Designing a nanobody against ribonuclease P protein component 2

A site that mixes greasy and charged side chains asks a binder to cover the nonpolar surface without stranding the nearby charges away from water. That was the problem on this largely helical face of ribonuclease P protein component 2, from a Candidatus Woesearchaeota archaeon, where alanine, leucine and isoleucine lay among lysine, arginine and aspartate.

The target sequence: MKPLLPSLRERKRYLVYEIISNGPIQDTKTVSKTFWSAFNRYLGELGCSQAGIMILEDKYNKQNQRGVIRVNNKFVDKIIANLALIDNIDNQKTIVNTVGVSGTLKKAQGKYIAA

The starting nanobody (VHH): QVQLVESGGGLVQAGGSLRLSCAASGLTSSILMVGWFRQAPGKEREFVAAILSDGDTLYADSVKGRFTISRDNSKNTQYLQMNSLKPEDTAVYYCAALARGSGGSYGTFFYWGQGTQVTVSS

All structures here, and all verdicts on binding, were computed rather than measured. Numbering runs sequentially along each chain and follows no antibody scheme. Each step added mutations to the working design, meaning the best one so far.

At the start, nanobody residues L32, M33, L98 and F110 covered the target's nonpolar patch of I80, A81, A84 and L85, helped by framework F37 and F47. Around it, nanobody D54 and D56 formed salt bridges with target K78, as did R100 with target D77, D61 with target R41, and E44 with target K93.

Step 1 combined L58Y in CDR2 with L98V and T108E in CDR3, and predicted binding was about unchanged. Y58 reached target L85 as well as Y42, but the shorter V98 gave up close packing on target A81 and A84, and E108 lay against target N97 without the earlier hydrogen bonding. Gains and losses may have cancelled. The starting sequence remained the working design.

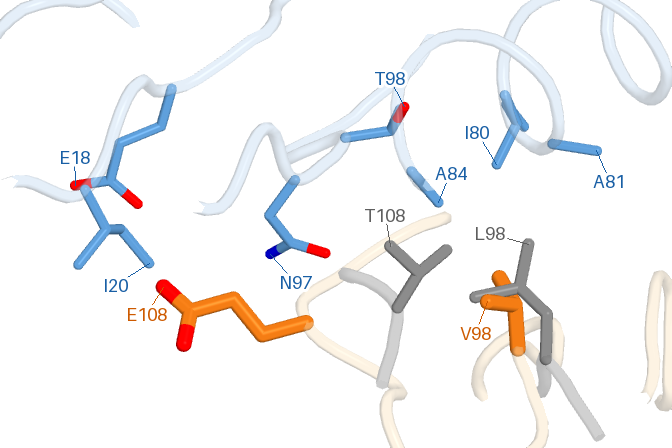
T108E and L98V near target I80, A84 and N97, with old side chains gray, new ones orange and target residues blue. Dashes in these pictures mark polar contacts in a single prediction; the text counts only contacts that most of the models share.

Step 2, S30N in CDR1 with S105G and F109K in CDR3, came out level and was not kept. Nanobody positions 30 and 109 had no lasting contact before or after, and S105 had only grazed target V99, so there was probably little to lose.

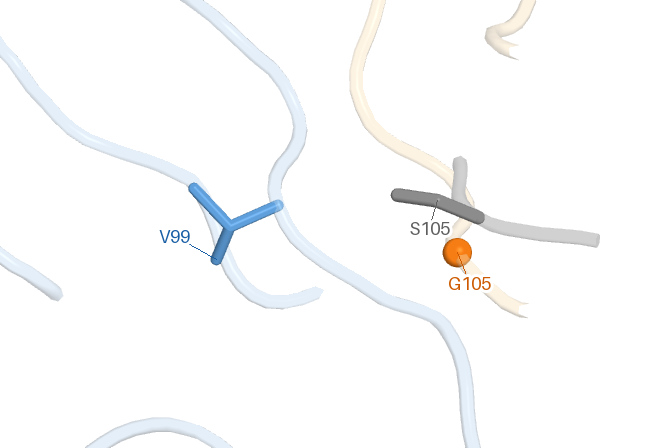
S105G beside target V99.

Step 3 made L32I in CDR1, L52Q in CDR2 and T108S in CDR3, and was predicted to strengthen binding. I32 kept the leucine's contacts with target D77 and I80. Q52 traded packing on target K78 and A81 for a hydrogen bond to the lysine. Position 108 shifted its hydrogen bonding from target N97 to the backbone of T98, pairing main chain with main chain, while nanobody L98 gained contact with target I80 and F37 left target L85. Pairing with a strand can steady a loop, though no mutation could be credited separately. All three entered the working design.

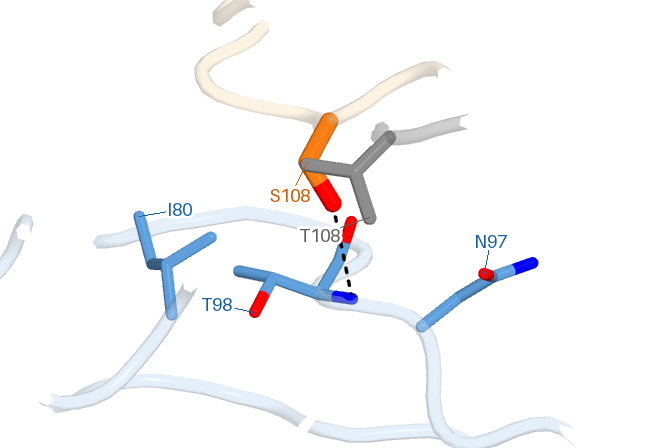
T108S with target I80, N97 and T98.

In step 4, I32M, D54E in CDR2 and G104R in CDR3 were strongly disfavored by the calculation. The nanobody could no longer be placed reliably, leaving no new contacts to read. Longer side chains may have spoiled the fit at target I80 and K78, or arginine may have crowded a spot where glycine had just brushed target Y112.

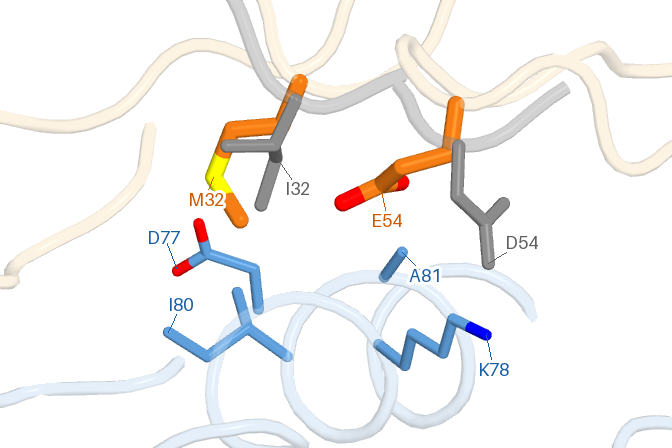
I32M and D54E near target D77, K78, I80 and A81.

Step 5 paired M33I in CDR1 with S108T and came out far behind, with no dependable binding geometry. M33 had rested on target A81 and L85, and S108 had bonded to target T98. Both replacements branch close to the backbone, which could have disturbed either fit.

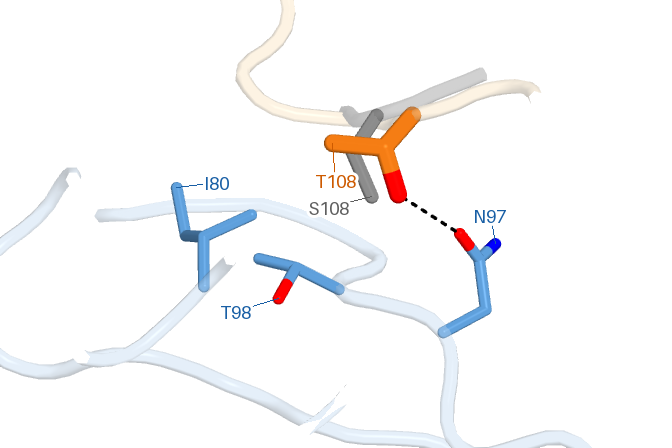
S108T beside target I80, N97 and T98.

The CDR3 mutations L98R and R100P, in step 6, were predicted to weaken binding greatly. The modelled complex was uncertain, but the old contacts suggested reasons. L98R put a charge where leucine had covered target I80, A81 and A84, while proline could not bridge to target D77 and would restrict the loop's backbone.

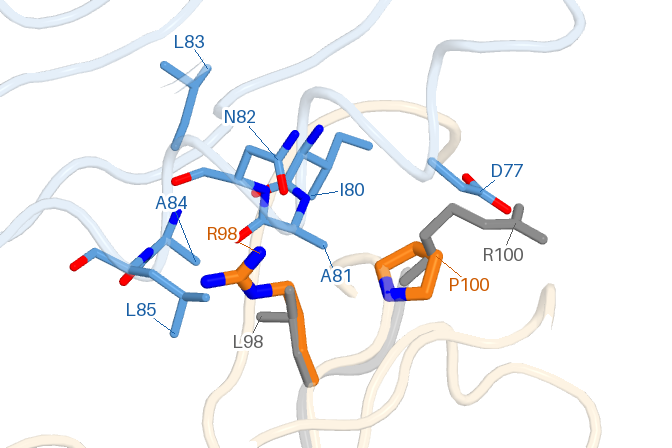
L98R and R100P overlaid on the working design's pose, near target D77, I80, A81 and A84.

Step 7 introduced D56G in CDR2 and F110L in CDR3, and fell far behind in the prediction. Glycine gave up the salt bridge to target K78, and leucine scarcely reached target A84, where the phenyl ring had sat. An alanine protrudes so little that covering it may take a large partner. New contacts between nanobody Q52 and target Y42 did not compensate.

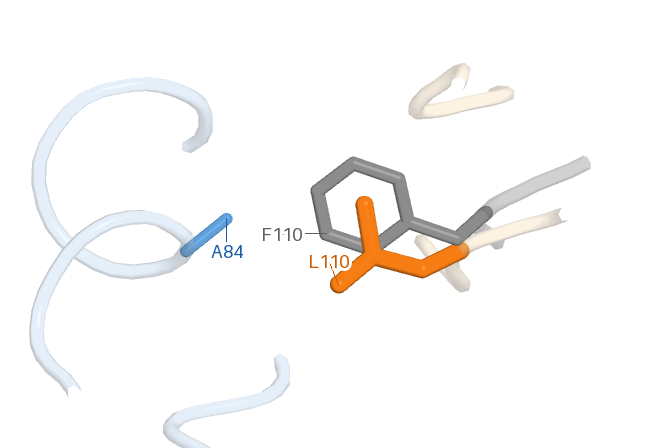
F110L next to target A84.

With I32F and L58E, step 8 was predicted to impair binding severely. F32 still touched target D77 and I80, and E58 still touched target Y42, although nanobody S108 lost its side-chain hydrogen bond to target T98. Such modest changes hardly explained the drop. Partly burying a carboxylate, or accommodating a bulky ring, may have been costly.

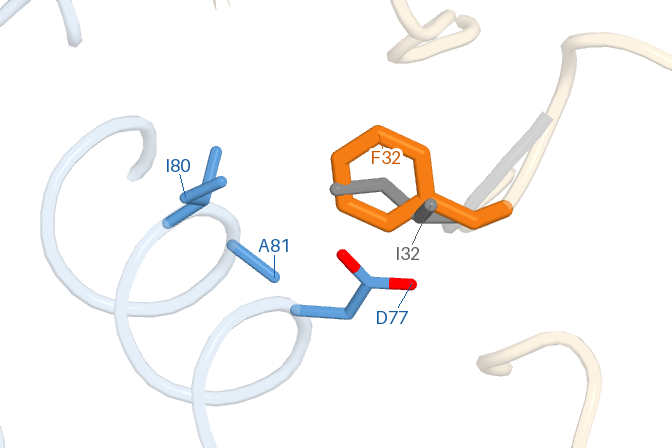
I32F with target D77, I80 and A81.

Step 9, I32M with D54W, was heavily disfavored. M32 kept the same partners, and W54 lay against target D77 and K78 and hydrogen-bonded to target Y42. However, K78 lost its salt bridges to nanobody positions 54 and 56 and its hydrogen bond to Q52. The added packing apparently could not replace the polar network around that lysine.

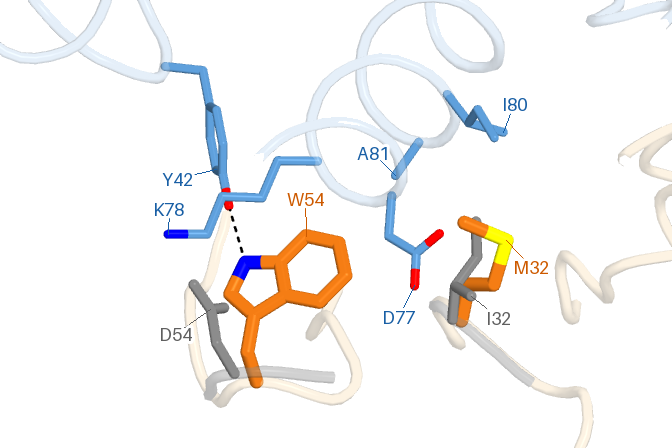
I32M and D54W among target Y42, D77, K78 and I80.

S105T and S108T, in step 10, made no real difference to predicted binding and were not retained. T105 stayed off the target, while T108 preserved the backbone pairing with target T98 and added contacts with I80 and N97. Since threonine was tolerated here, M33I became the likelier cause of the drop in step 5.

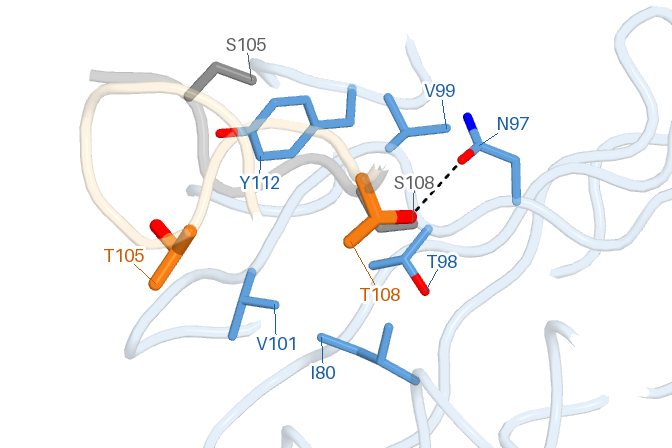
S108T and S105T near target I80, N97, T98 and V99.

Step 11 brought in I32K and Q52L, and predicted binding weakened sharply. No trustworthy arrangement of the complex emerged. Q52L removed a hydrogen bond to target K78, but the starting design had accommodated leucine there, so suspicion fell more on placing lysine against nonpolar target I80, even with D77 nearby.

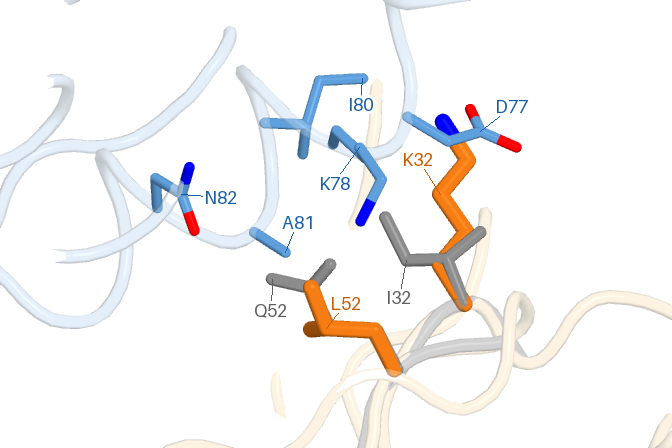
I32K and Q52L overlaid on the working design's pose, near target D77, K78 and I80.

In step 12, I32Y, D56Y and the CDR3 mutation Y106F came out far behind, and the nanobody's placement was unresolved. The mutations enlarged the residue facing target D77 and I80, removed an acidic partner of target K78, and took the hydroxyl off a ring lying on target I80, G100 and V101. Any of these could have contributed.

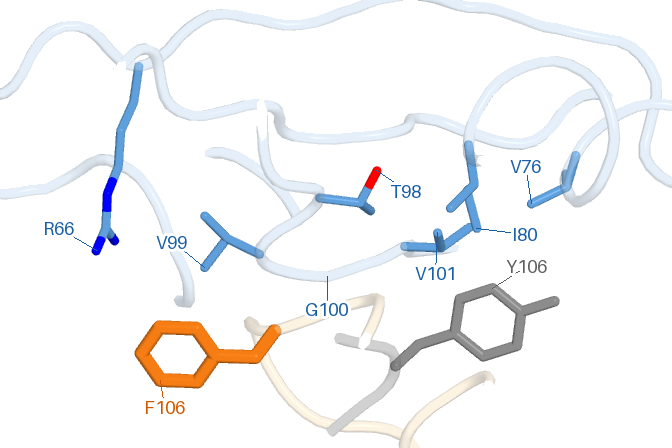
Y106F overlaid on the working design's pose, near target I80, G100 and V101.

Step 13 combined L98M, R100Y and Y106F, which the calculation strongly disfavored. The model was too uncertain to supply contacts. As in step 6, the leucine on the nonpolar patch and the arginine paired with target D77 were replaced together, and neither effect could be separated from that of Y106F.

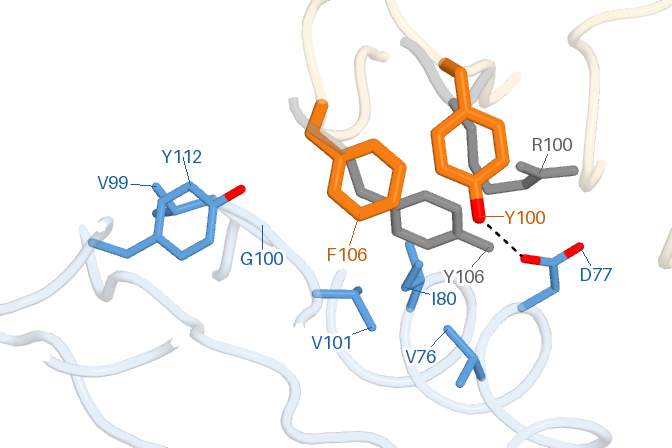
Y106F and R100Y with target D77, I80, G100 and V101.

Step 14 made S105N and G107Y in CDR3 and was predicted to improve binding. Glycine had only skimmed target T98 and V99, whereas Y107 formed main-chain hydrogen bonds with both and packed against target I80, T98, G100 and V101. Nanobody Y106 gained a hydrogen bond to target E18 and contact with N97 and V99, though S108 lost its side-chain bond to target T98. Because N105 hardly met the target, the tyrosine seemed the likelier contributor, perhaps by filling space between helix and strand. Both mutations joined the working design.

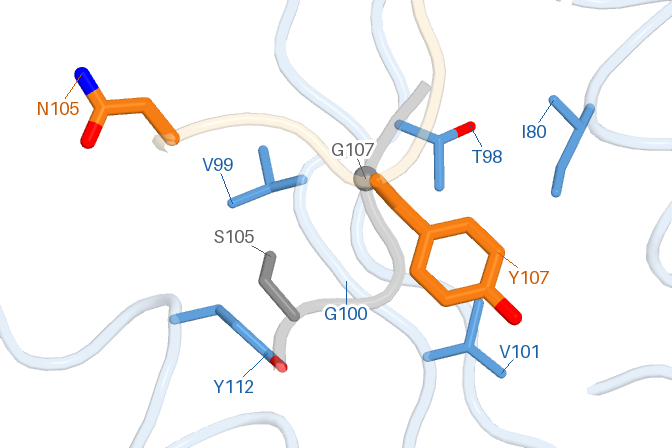
G107Y and S105N near target I80, T98, V99, G100 and V101.

Q52L and L58Y in CDR2, step 15, came out ahead in the prediction and were both carried forward. L52 replaced the hydrogen bond to target K78 with packing, which suits a lysine's hydrocarbon stem. Y58 kept contact with target Y42, reached L85 and hydrogen-bonded to N82, while the backbone of nanobody Y59 bonded to target R41. The same L52 and Y58 had been present in step 1 without those hydrogen bonds or a net gain, so their value probably depended on the surrounding sequence.

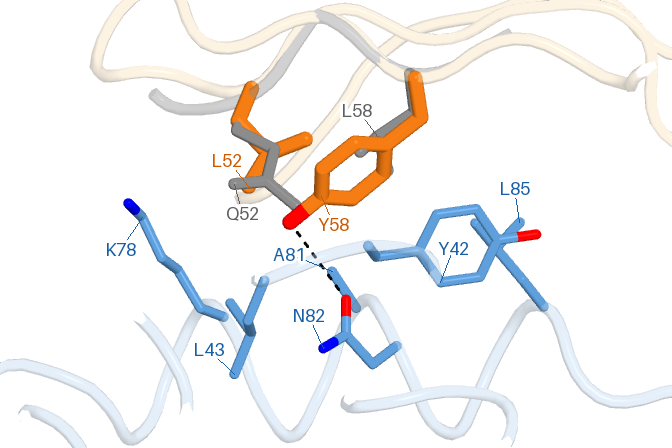
L58Y and Q52L with target Y42, K78, N82 and L85.

Step 16 applied D56A, L98F and R100L, and was predicted to weaken binding substantially. F98 spread across target I80, A81 and A84, and L100 also met I80, but the salt bridges from position 56 to target K78 and from position 100 to target D77 disappeared. Extra nonpolar contact again seemed a poor exchange for paired charges.

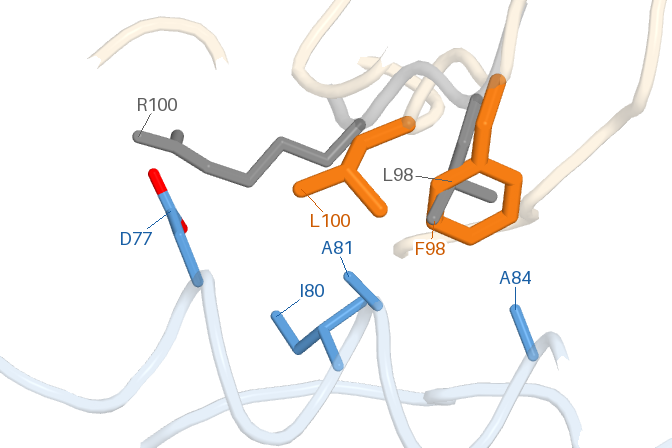
L98F and R100L near target D77, I80, A81 and A84.

The CDR3 mutations A99S and F109Y, in step 17, left the prediction essentially where it was and were not kept. Neither position held a steady target contact, with or without the added hydroxyl.

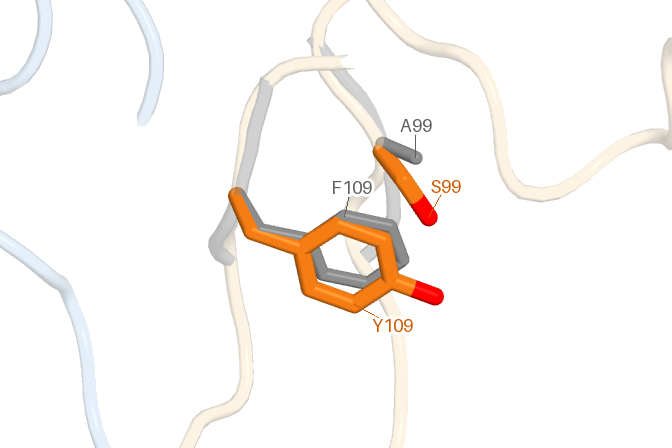
A99S and F109Y, with no target residue close enough to draw.

Step 18, S30D with F109Y, was neither favored nor disfavored, and the working design stood. Both residues remained out of steady contact, which probably explained why even a new charge mattered little.

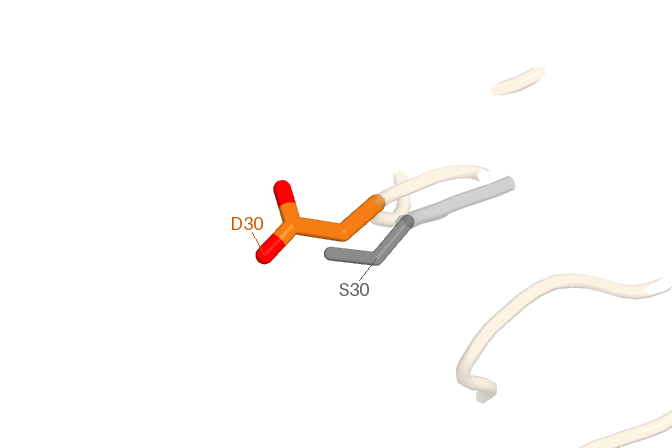
S30D, with no target residue within drawing range.

In step 19, D54W and S108F were predicted to impair binding greatly. F108 settled against target I80 and T98, which serine by then only grazed, and W54 lay on target D77 and K78. The salt bridge from position 54 was gone, as was nanobody Y59's bond to target R41. The parallel with step 9 pointed toward D54W, although it was never tried alone.

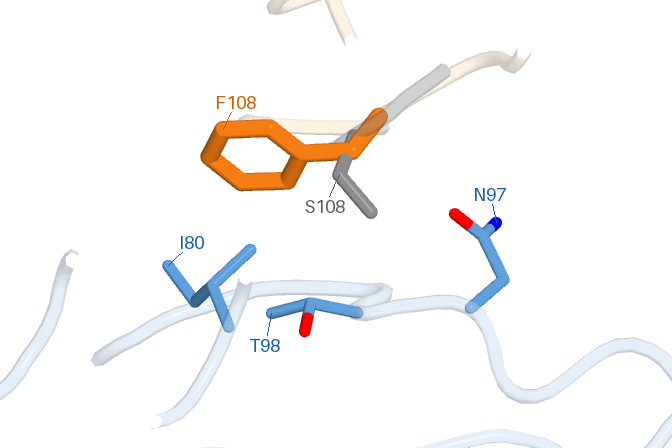
S108F beside target I80, N97 and T98.

The best design overall came from step 15 and stood far ahead of the start in the prediction. It carried L32I, L58Y, S105N, G107Y and T108S, with position 52 back at leucine.

Its sequence: QVQLVESGGGLVQAGGSLRLSCAASGLTSSIIMVGWFRQAPGKEREFVAAILSDGDTYYADSVKGRFTISRDNSKNTQYLQMNSLKPEDTAVYYCAALARGSGGNYYSFFYWGQGTQVTVSS

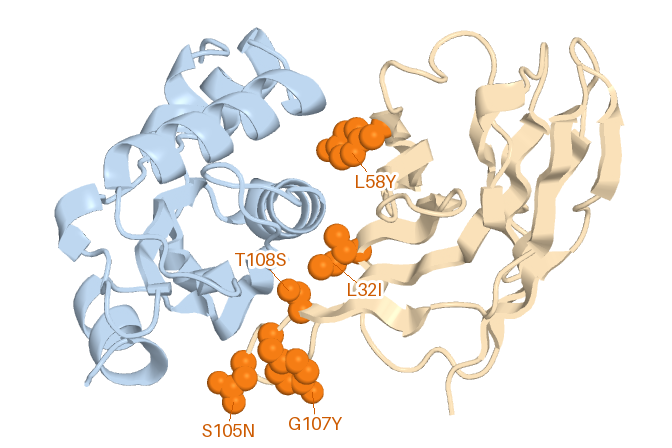
The final complex, with the target pale blue, the nanobody pale orange and side chains that differ from the start as orange spheres.

The predictions favored a fitted nonpolar center bordered by complementary charges. In the center, nanobody I32 and L98 covered target I80, M33 and F47 covered target L85, and F110 covered target A84. Tyrosine suited nanobody position 58, offering a ring to target Y42 and L85 and a hydrogen bond to N82. At the border, the favored design kept acidic D54 and D56 at target K78 with L52 alongside, basic R100 at target D77, and framework E44 and D61 at target K93 and R41. Tyrosine at nanobody position 107 and serine at 108 arrived in favored steps, but their strand contacts were not steady in the final model, so their roles were less certain.

The calculations disfavored combinations that traded salt bridges for bulk, put charges at nanobody positions 32, 58 or 98, enlarged I32, or replaced M33 or F110. Those warnings are inferences from grouped mutations. Nanobody positions 30, 99, 105 and 109 made little contact and appeared to be the freest to vary.